The target was immunity protein 35 of a polymorphic toxin system from Nocardia, possibly a single domain of it.

Target sequence: MSESESTEHSGGDLRLARVYDARDRRGLPIIDRPPVDPQLHEALLTYLEAAPVVLAARSLDIDEFAPDDRDVPMNYRTDGTWIWSGSVPHYLRKHGLPPEPGLVDHIRARDFQLPEVDEHTKDRAVSVITGP

Starting nanobody: QVQLVESGGGLVQPGGSLRLSCAASGSISSFFYMGWYRQAPGEQRESVASMTRSGTTYYADSVKGRFTISRDNAKNTVALQMNSLKPEDTAVYYCHANLLRRGRSQQYWGQGTQVTVSS

Here is the predicted structure of the unmutated complex.
């Protein structure tokens, strides 16, 4: 049974969130971003981990910020406007490393309410992730 | 073991100044960020000021122009100069850092220092 129509149509480009901003000379990731307010921490994680998965692998990746650990989810999620790697909420939870500010601002502007995402948009997200 | 040690809190009149200091004890190679958070009675903890490894600084809107975060790399110390203090700045101030040791990132919190601004 379908609910009333949603106004959450994504007609524009999907944005793939950057996990980090750059790497320094030694290859260490640079994260040059405002910290996440503690008040928003749990709501932000809930949003980032509840969005539909559009691409996943079974294995876990190495944690670049704790290289002895292999516990980073190898998946991608979307909310119909942004796409992010499972490493984004993982690094926020484990290391307190902030997501890309544009993604945080977007989620705040939505009052942490996850929209419905149609299958066409999920397919577009996969195309953005897998690229040329 | 690494510990964050805060100092410099106290009681001050409105319009006054205080300088908080936070030193990381132990052996560290670098940090991703160091900074200050505060919590007033009955409120949730909030970010006040932070500095990233590259030297970029961030401030809460409520303290911009009044507070300045700085660092002394030789001593692994971060300071918060607090000018033009207001009663609403009254809180426990916590040093917080994500420090890098032996290629591993970990988060640390200080025990907090009380700042009271009252006439």
């Amino acid at each position: 049974m379908s609910e009333s129509e949603s106004t959450e149509h994504s007609g524009g480009d999907l944005r793939l969130a950057r996990v980090y901003d750059a790497r320094d000379r030694r290859g260490l990731p640079i994260i040059d971003r405002p910290p996440v307010d503690p008040q928003l921490h749990e709501a932000l994680l809930t949003y980032l981990e509840a969005a539909p998965v559009v691409l996943a692998a079974r294995s876990l990746d190495i944690d670049e910020f704790a290289p002895d650990d292999r516990d980073v989810p190898m998946n991608y999620r979307t909310d119909g406007t942004w796409i992010w790697s499972g490493s984004v909420p993982h690094y926020l939870r484990k290391h307190g490393l902030p997501p890309e500010p544009g993604l945080v601002d977007h989620i705040r502007a939505r009052d942490f309410q996850l929209p419905e995402v149609d299958e066409h948009t999920k397919d577009r997200a996969v195309s953005v992730i897998t690229g040329p | 073991q690494v510990q964050l040690v805060e100092s410099g809190g106290g009681l001050v009149q409105p319009g006054g100044s205080l300088r908080l200091s936070c030193a990381a004890s132990g052996s560290i190679s670098s940090f991703f960020y160091m900074g200050w958070y505060r919590q007033a009675p009955g409120e949730q903890r909030e970010s006040v000021a932070s500095m990233t490894r590259s030297g970029t600084t961030y401030y809460a809107d409520s303290v911009k122009g009044r507070f300045t975060i700085s660092r002394d790399n030789a001593k692994n110390t971060v300071a918060l100069q607090m000018n033009s203090l207001k009663p609403e700045d009254t809180a426990v101030y916590y040093c917080h850092a994500n420090l890098l040791r032996r290629g591993r990132s970990q988060q640390y919190w200080g025990q907090g220092t009380q700042v009271t601004v009252s006439s």

The site consisted mostly of loops, including the target's I31 to D37, F65 to D69 and the residues following the helical H95. Numbering is sequential along each chain, with no antibody scheme. Every structure and every verdict on binding came from computation, and none was measured. All mutations were in the binder, and each mutant was compared with the working design, the best one so far.

The first mutant combined F32W and Y58W. In CDR1, F32 had rested against target F65; in CDR2, Y58 had lain along target D32 to P35, hydrogen-bonding to the backbone. The pair was predicted to be strongly affinity-reducing. No reliable binding arrangement emerged, perhaps because one or both tryptophans were too bulky.

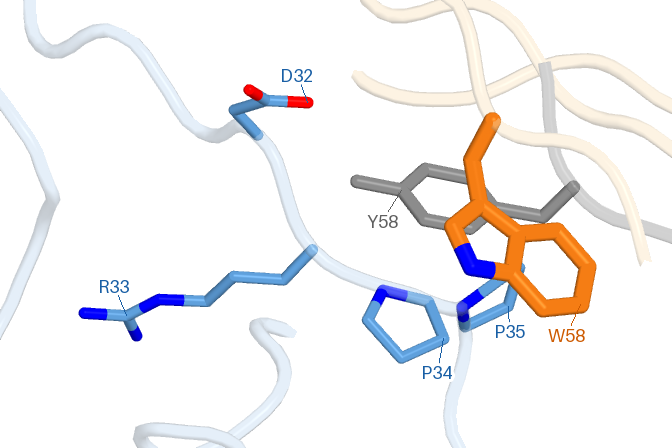
Y58W is shown with the old side chain gray, the new one orange and target D32 to P35 blue. The close-ups each come from a single predicted structure, whose polar contacts are dashed; the text follows the consensus of the predictions, so the two can differ.

Next came R53K in CDR2 and S105P in CDR3. R53 had formed a salt bridge with target D24, and S105 had hydrogen-bonded to target F65 and H95. According to the prediction, the binder became worse at holding the target. Its placement was uncertain. Proline lacks an amide hydrogen and lysine has less reach than arginine, so either could have contributed.

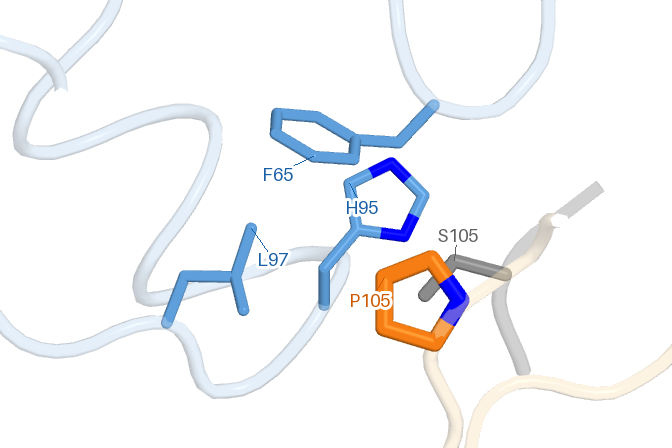
S105P is shown beside target F65, H95 and L97.

S54F and Y58R replaced two CDR2 residues that had hydrogen-bonded to target D32. Against the working design, modelled binding was far weaker. The complex was poorly defined; the new ring may have crowded the loop, or the arginine been repelled by target R33.

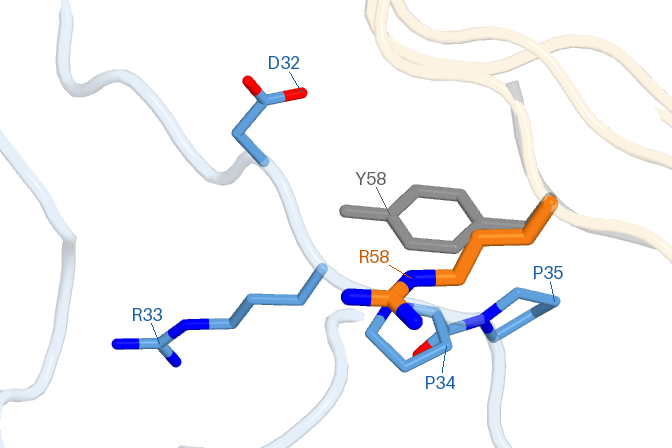
Y58R is overlaid on the earlier pose, along target D32 to P35.

R53A and Y58V changed the binder's salt bridge partner for target D24 and its ring against target P34. The combination was computed to reduce affinity greatly. No trustworthy pose resulted, plausibly because such short side chains could not reach those partners.

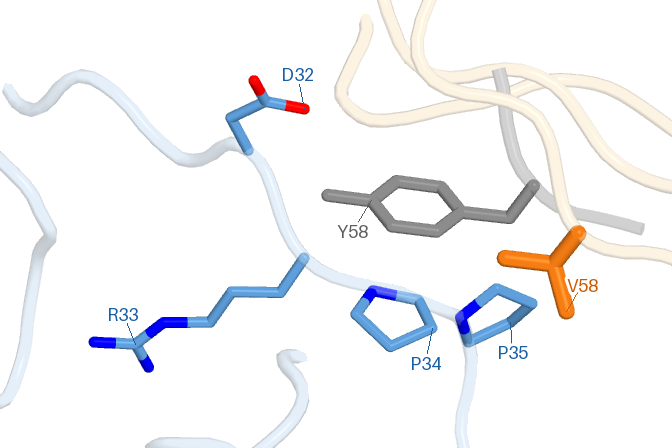
Y58V is shown with target D32 to P35.

In CDR2, S50D and T52A replaced a serine that had grazed target P35 and a threonine hydrogen-bonded to target D32. The prediction made this binder much worse at holding the target, and left its position unresolved. Losing a hydroxyl or adding an acid near that aspartate could each have been costly.

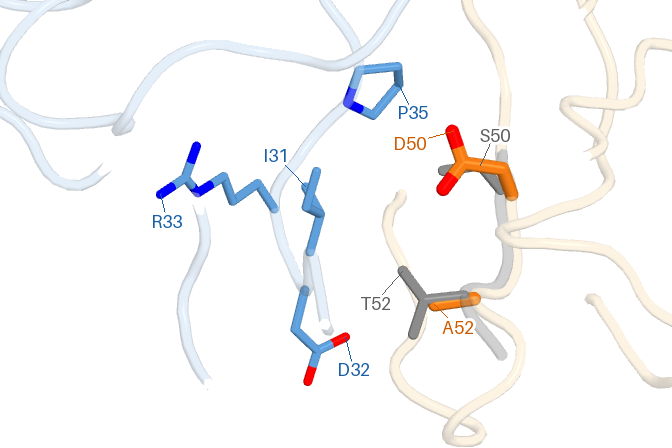
T52A and S50D are overlaid on the earlier pose, near target D32 and P35.

F32V and S54E altered the contact with target F65 and a hydrogen bond to target D32. Predicted binding was far weaker than the working design's. With no dependable structure, repulsion between the glutamate and target D32 was a reasonable guess, though valine may also have packed poorly.

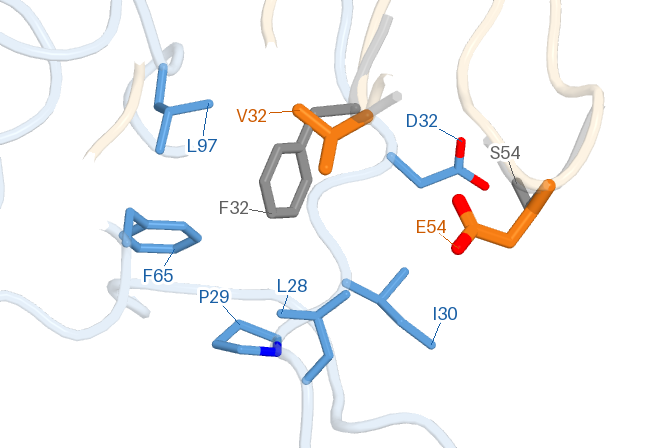
F32V and S54E are overlaid on the earlier pose, near target D32, F65 and L97.

S54L and T56S changed two CDR2 neighbours of target D32: S54 had hydrogen-bonded to it and T56 had leaned against it. This pair was predicted to enhance affinity, and the mutant became the working design. L54 lay against target I30 and D32, while S56 supplied a hydrogen bond to the aspartate. Binder Y33 gained contacts with target P35 and G96, although binder R53 and Y58 each lost a hydrogen bond to the target backbone. Together, the mutations seemed to add nonpolar contact while keeping the acid paired.

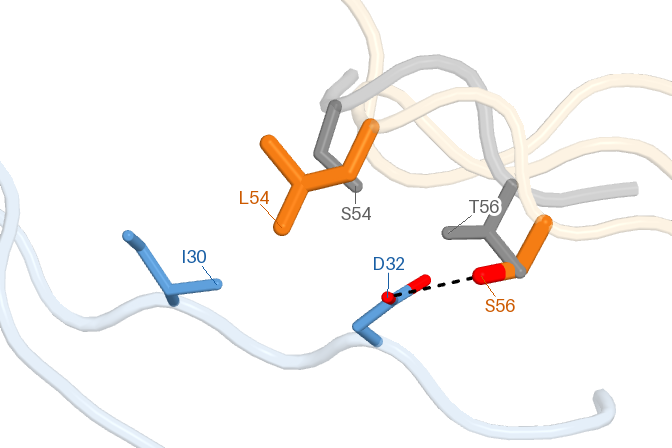
S54L and T56S are shown with target I30 and D32.

In CDR3, N98V and S105R replaced residues that had both hydrogen-bonded to target H95, with S105 also paired to the backbone of target F65. The binder was expected to hold the target far less well. It could not be placed reliably; valine offers no side-chain hydrogen bond, and arginine may not have fitted.

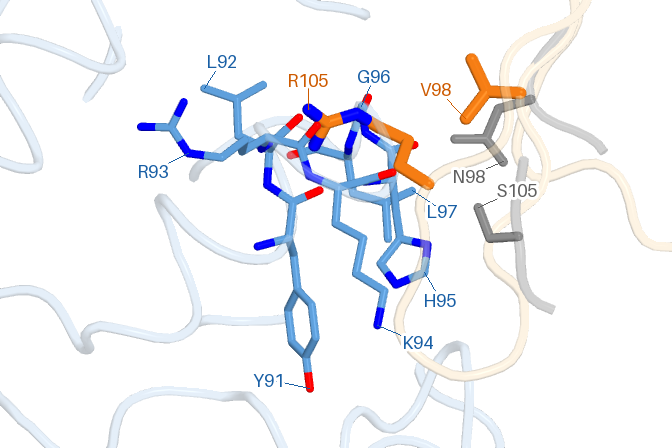
S105R and N98V are overlaid on the earlier pose, beside target Y91 to L97.

Y58F came with Q107L in CDR3. Y58 had covered target R33 and P34 and hydrogen-bonded to the backbone of D32, while Q107 had touched target H95. Modelled binding was stronger, and both mutations were carried forward. F58 kept the packing without the hydrogen bond, and L107 reached target G96 as well as H95. The hydroxyl appeared dispensable, but neither mutation could be credited alone.

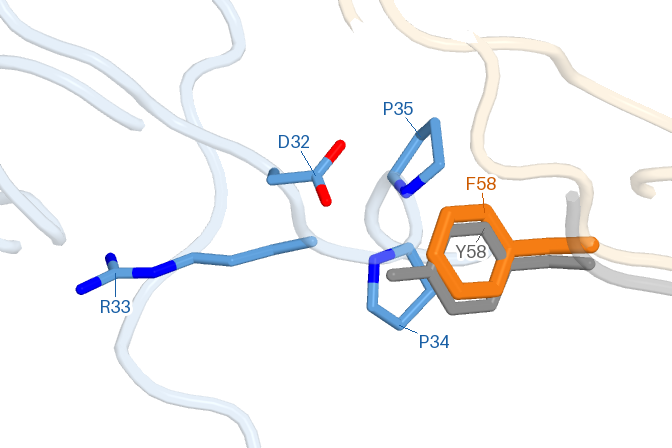
Y58F is shown along target D32 to P35.

L100G removed a CDR3 side chain that had contacted target L28. This was predicted to be a sharply affinity-reducing change. No clear pose remained; besides giving up the contact, glycine may have made the loop too flexible.

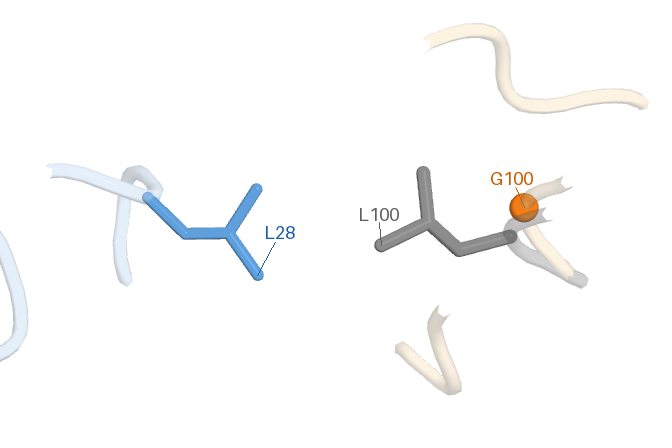
L100G is overlaid on the earlier pose, beside target L28.

L54E replaced the leucine lying against target I30 and D32. According to the prediction, it made the binder far worse at holding the target. The geometry was uncertain, but this single mutation supported the idea that an acid was unwelcome beside target D32.

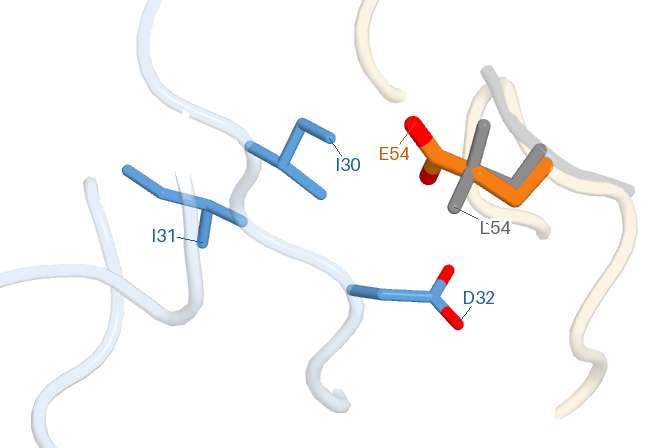
L54E is overlaid on the earlier pose, near target I30 to D32.

L107Y exchanged the leucine against target H95 and G96 for an aromatic residue. Computed binding was much weaker than the working design's. No convincing complex formed, suggesting that a rigid ring did not fit where glutamine and leucine had.

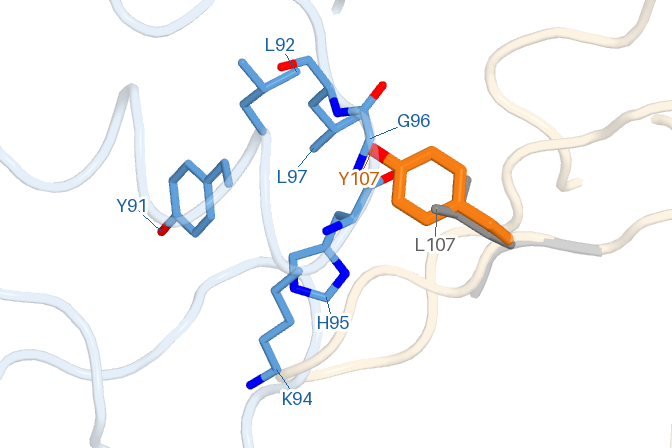
L107Y is overlaid on the earlier pose, near target H95 and G96.

L54Y and S105V changed the leucine on target I30 and D32 and the serine whose backbone bonded to target F65 and H95. A large reduction in affinity was predicted. The binding mode was unresolved, and either the larger ring or the branched valine could have caused crowding.

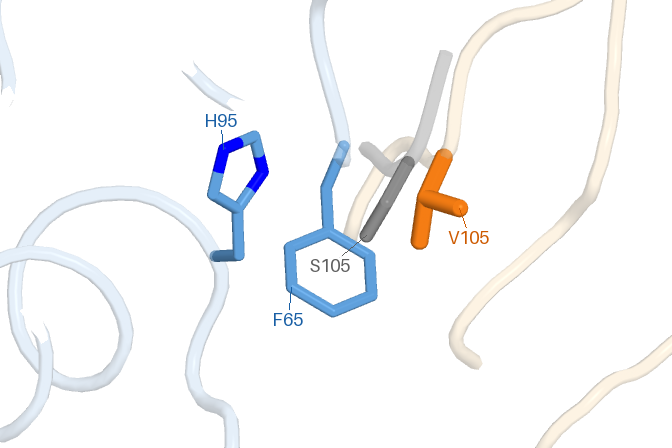
S105V is overlaid on the earlier pose, with target F65 and H95.

R104M replaced a CDR3 arginine that had touched target A66 and formed a salt bridge with D69, while sitting near the target's like-charged K94. The modelled binder held the target far less well. Methionine only brushed target F65, A66 and P67, so the salt bridge and packing had probably outweighed any repulsion.

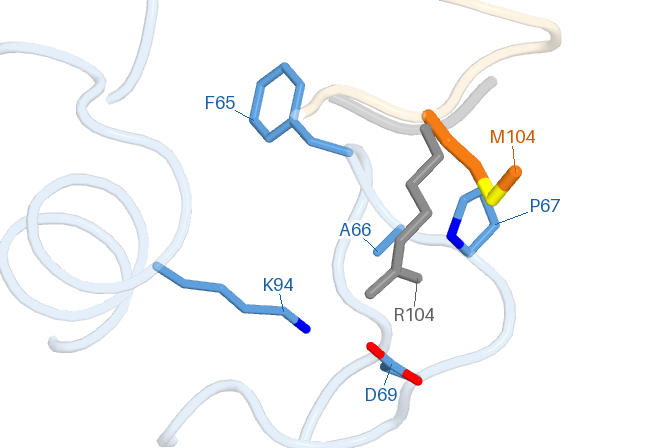
R104M is shown with target A66, D69 and K94.

R53K was then tried alone, at the salt bridge to target D24. Against the working design, predicted binding was weaker. Lysine found no lasting partner, and binder L100 lost touch with target L28. Charge alone seemed insufficient without arginine's reach and broad hydrogen-bonding tip.

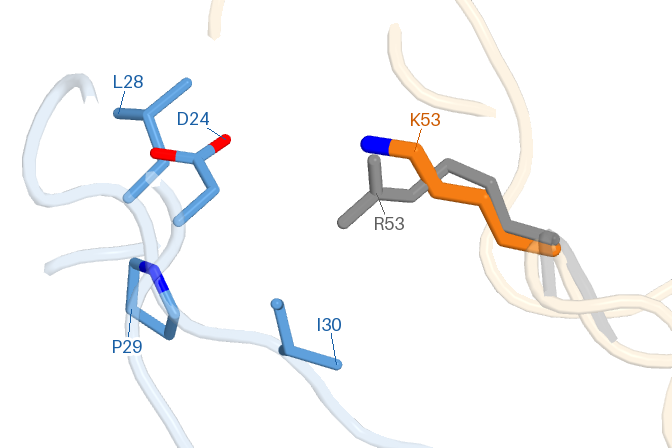
R53K is shown with target D24 and L28 to I30.

F32I replaced the CDR1 ring that by then rested on target F65 and L97. It was computed to be affinity-enhancing and joined the working design. Isoleucine kept both partners; binder S105 gained packing against target F65, while binder L100 lost target L28. A smaller hydrophobic side chain may have let CDR3 settle closer, though the contacts did not establish this.

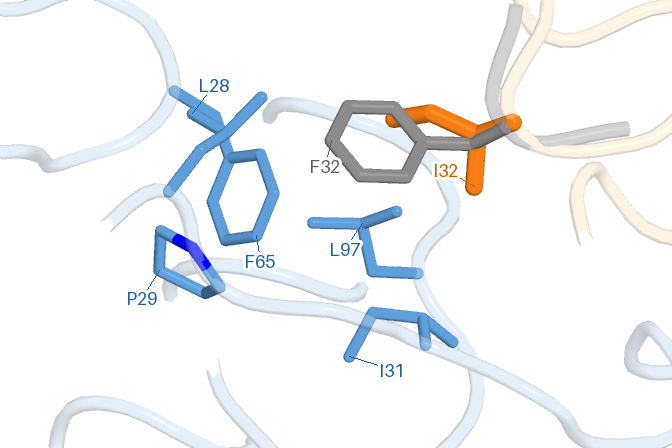
F32I is shown with target I31, F65 and L97.

I32S and S105R changed that isoleucine on target F65 and L97, and the serine against target F65 and H95. The prediction had the binder holding the target much less well, with no credible pose. Serine may have offered too little nonpolar surface, and arginine too much bulk; neither was tested alone.

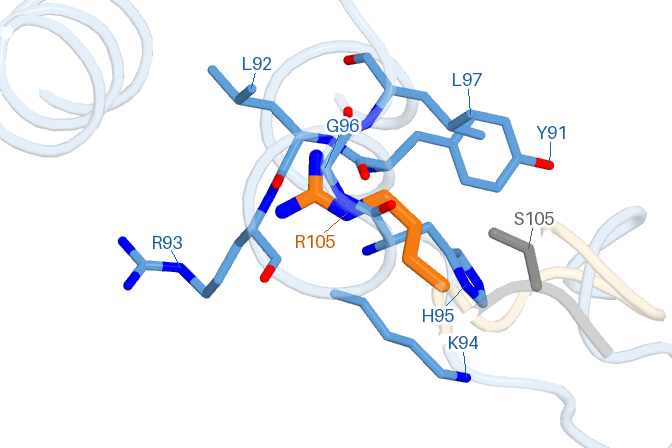
S105R is overlaid on the earlier pose, beside target Y91 to L97.

L54S and L107Q restored starting residues where leucines had contacted target I30 and D32, and H95 and G96, respectively. Modelled binding was weaker than the working design's. S54 regained its hydrogen bond to target D32, Q107 touched only target H95, and binder R45 lost a backbone hydrogen bond to target Q39. The broader packing of at least one leucine probably mattered.

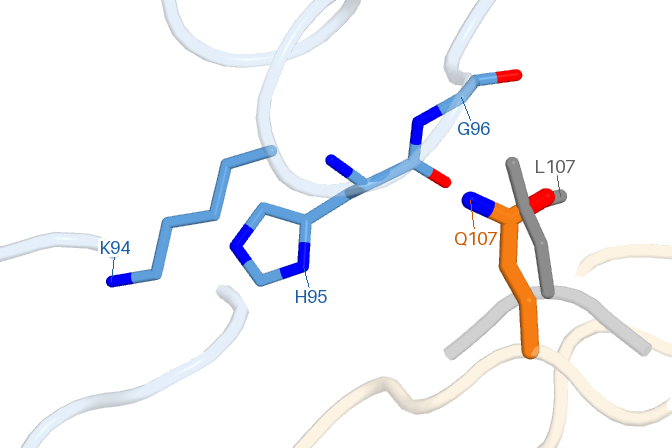
L107Q is shown with target K94, H95 and G96.

The best design overall carried F32I, S54L, T56S, Y58F and Q107L. It was predicted to bind far better than the start, with a confidently modelled interface.

Final sequence: QVQLVESGGGLVQPGGSLRLSCAASGSISSFIYMGWYRQAPGEQRESVASMTRLGSTFYADSVKGRFTISRDNAKNTVALQMNSLKPEDTAVYYCHANLLRRGRSQLYWGQGTQVTVSS

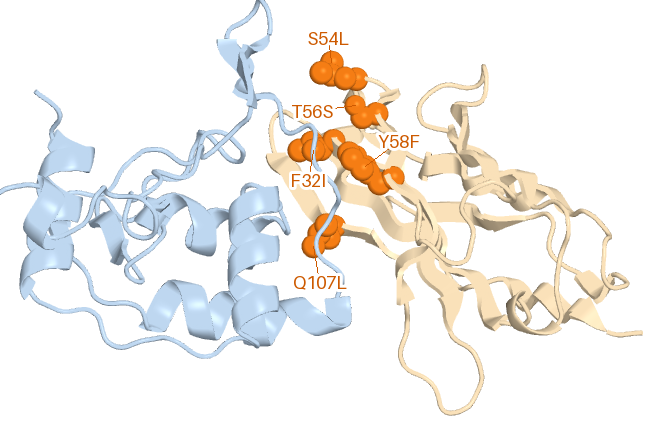
The final complex is shown with the target pale blue, the binder pale orange and the mutated side chains as orange spheres.

The predictions favored moderately sized hydrophobic side chains around a set of polar anchors. On the binder, that meant isoleucine at 32 against target F65 and L97, leucine at 54 against target I30, phenylalanine at 58 over target R33 and P34, and leucine at 107 against target H95 and G96. The anchors were arginines at 53 and 104 for target D24 and D69, hydroxyls at 52 and 56 for target D32, asparagine at 98 for the backbone of target H95, and a small serine at 105 beside target F65.

The clearest things to avoid, each disfavored as a single mutation, were lysine at 53, glutamate at 54, glycine at 100, methionine at 104 and tyrosine at 107. The predictions also went against tryptophan at 32 or 58, nonaromatic residues at 58 and every replacement tried at 105, although that evidence came only from paired mutations.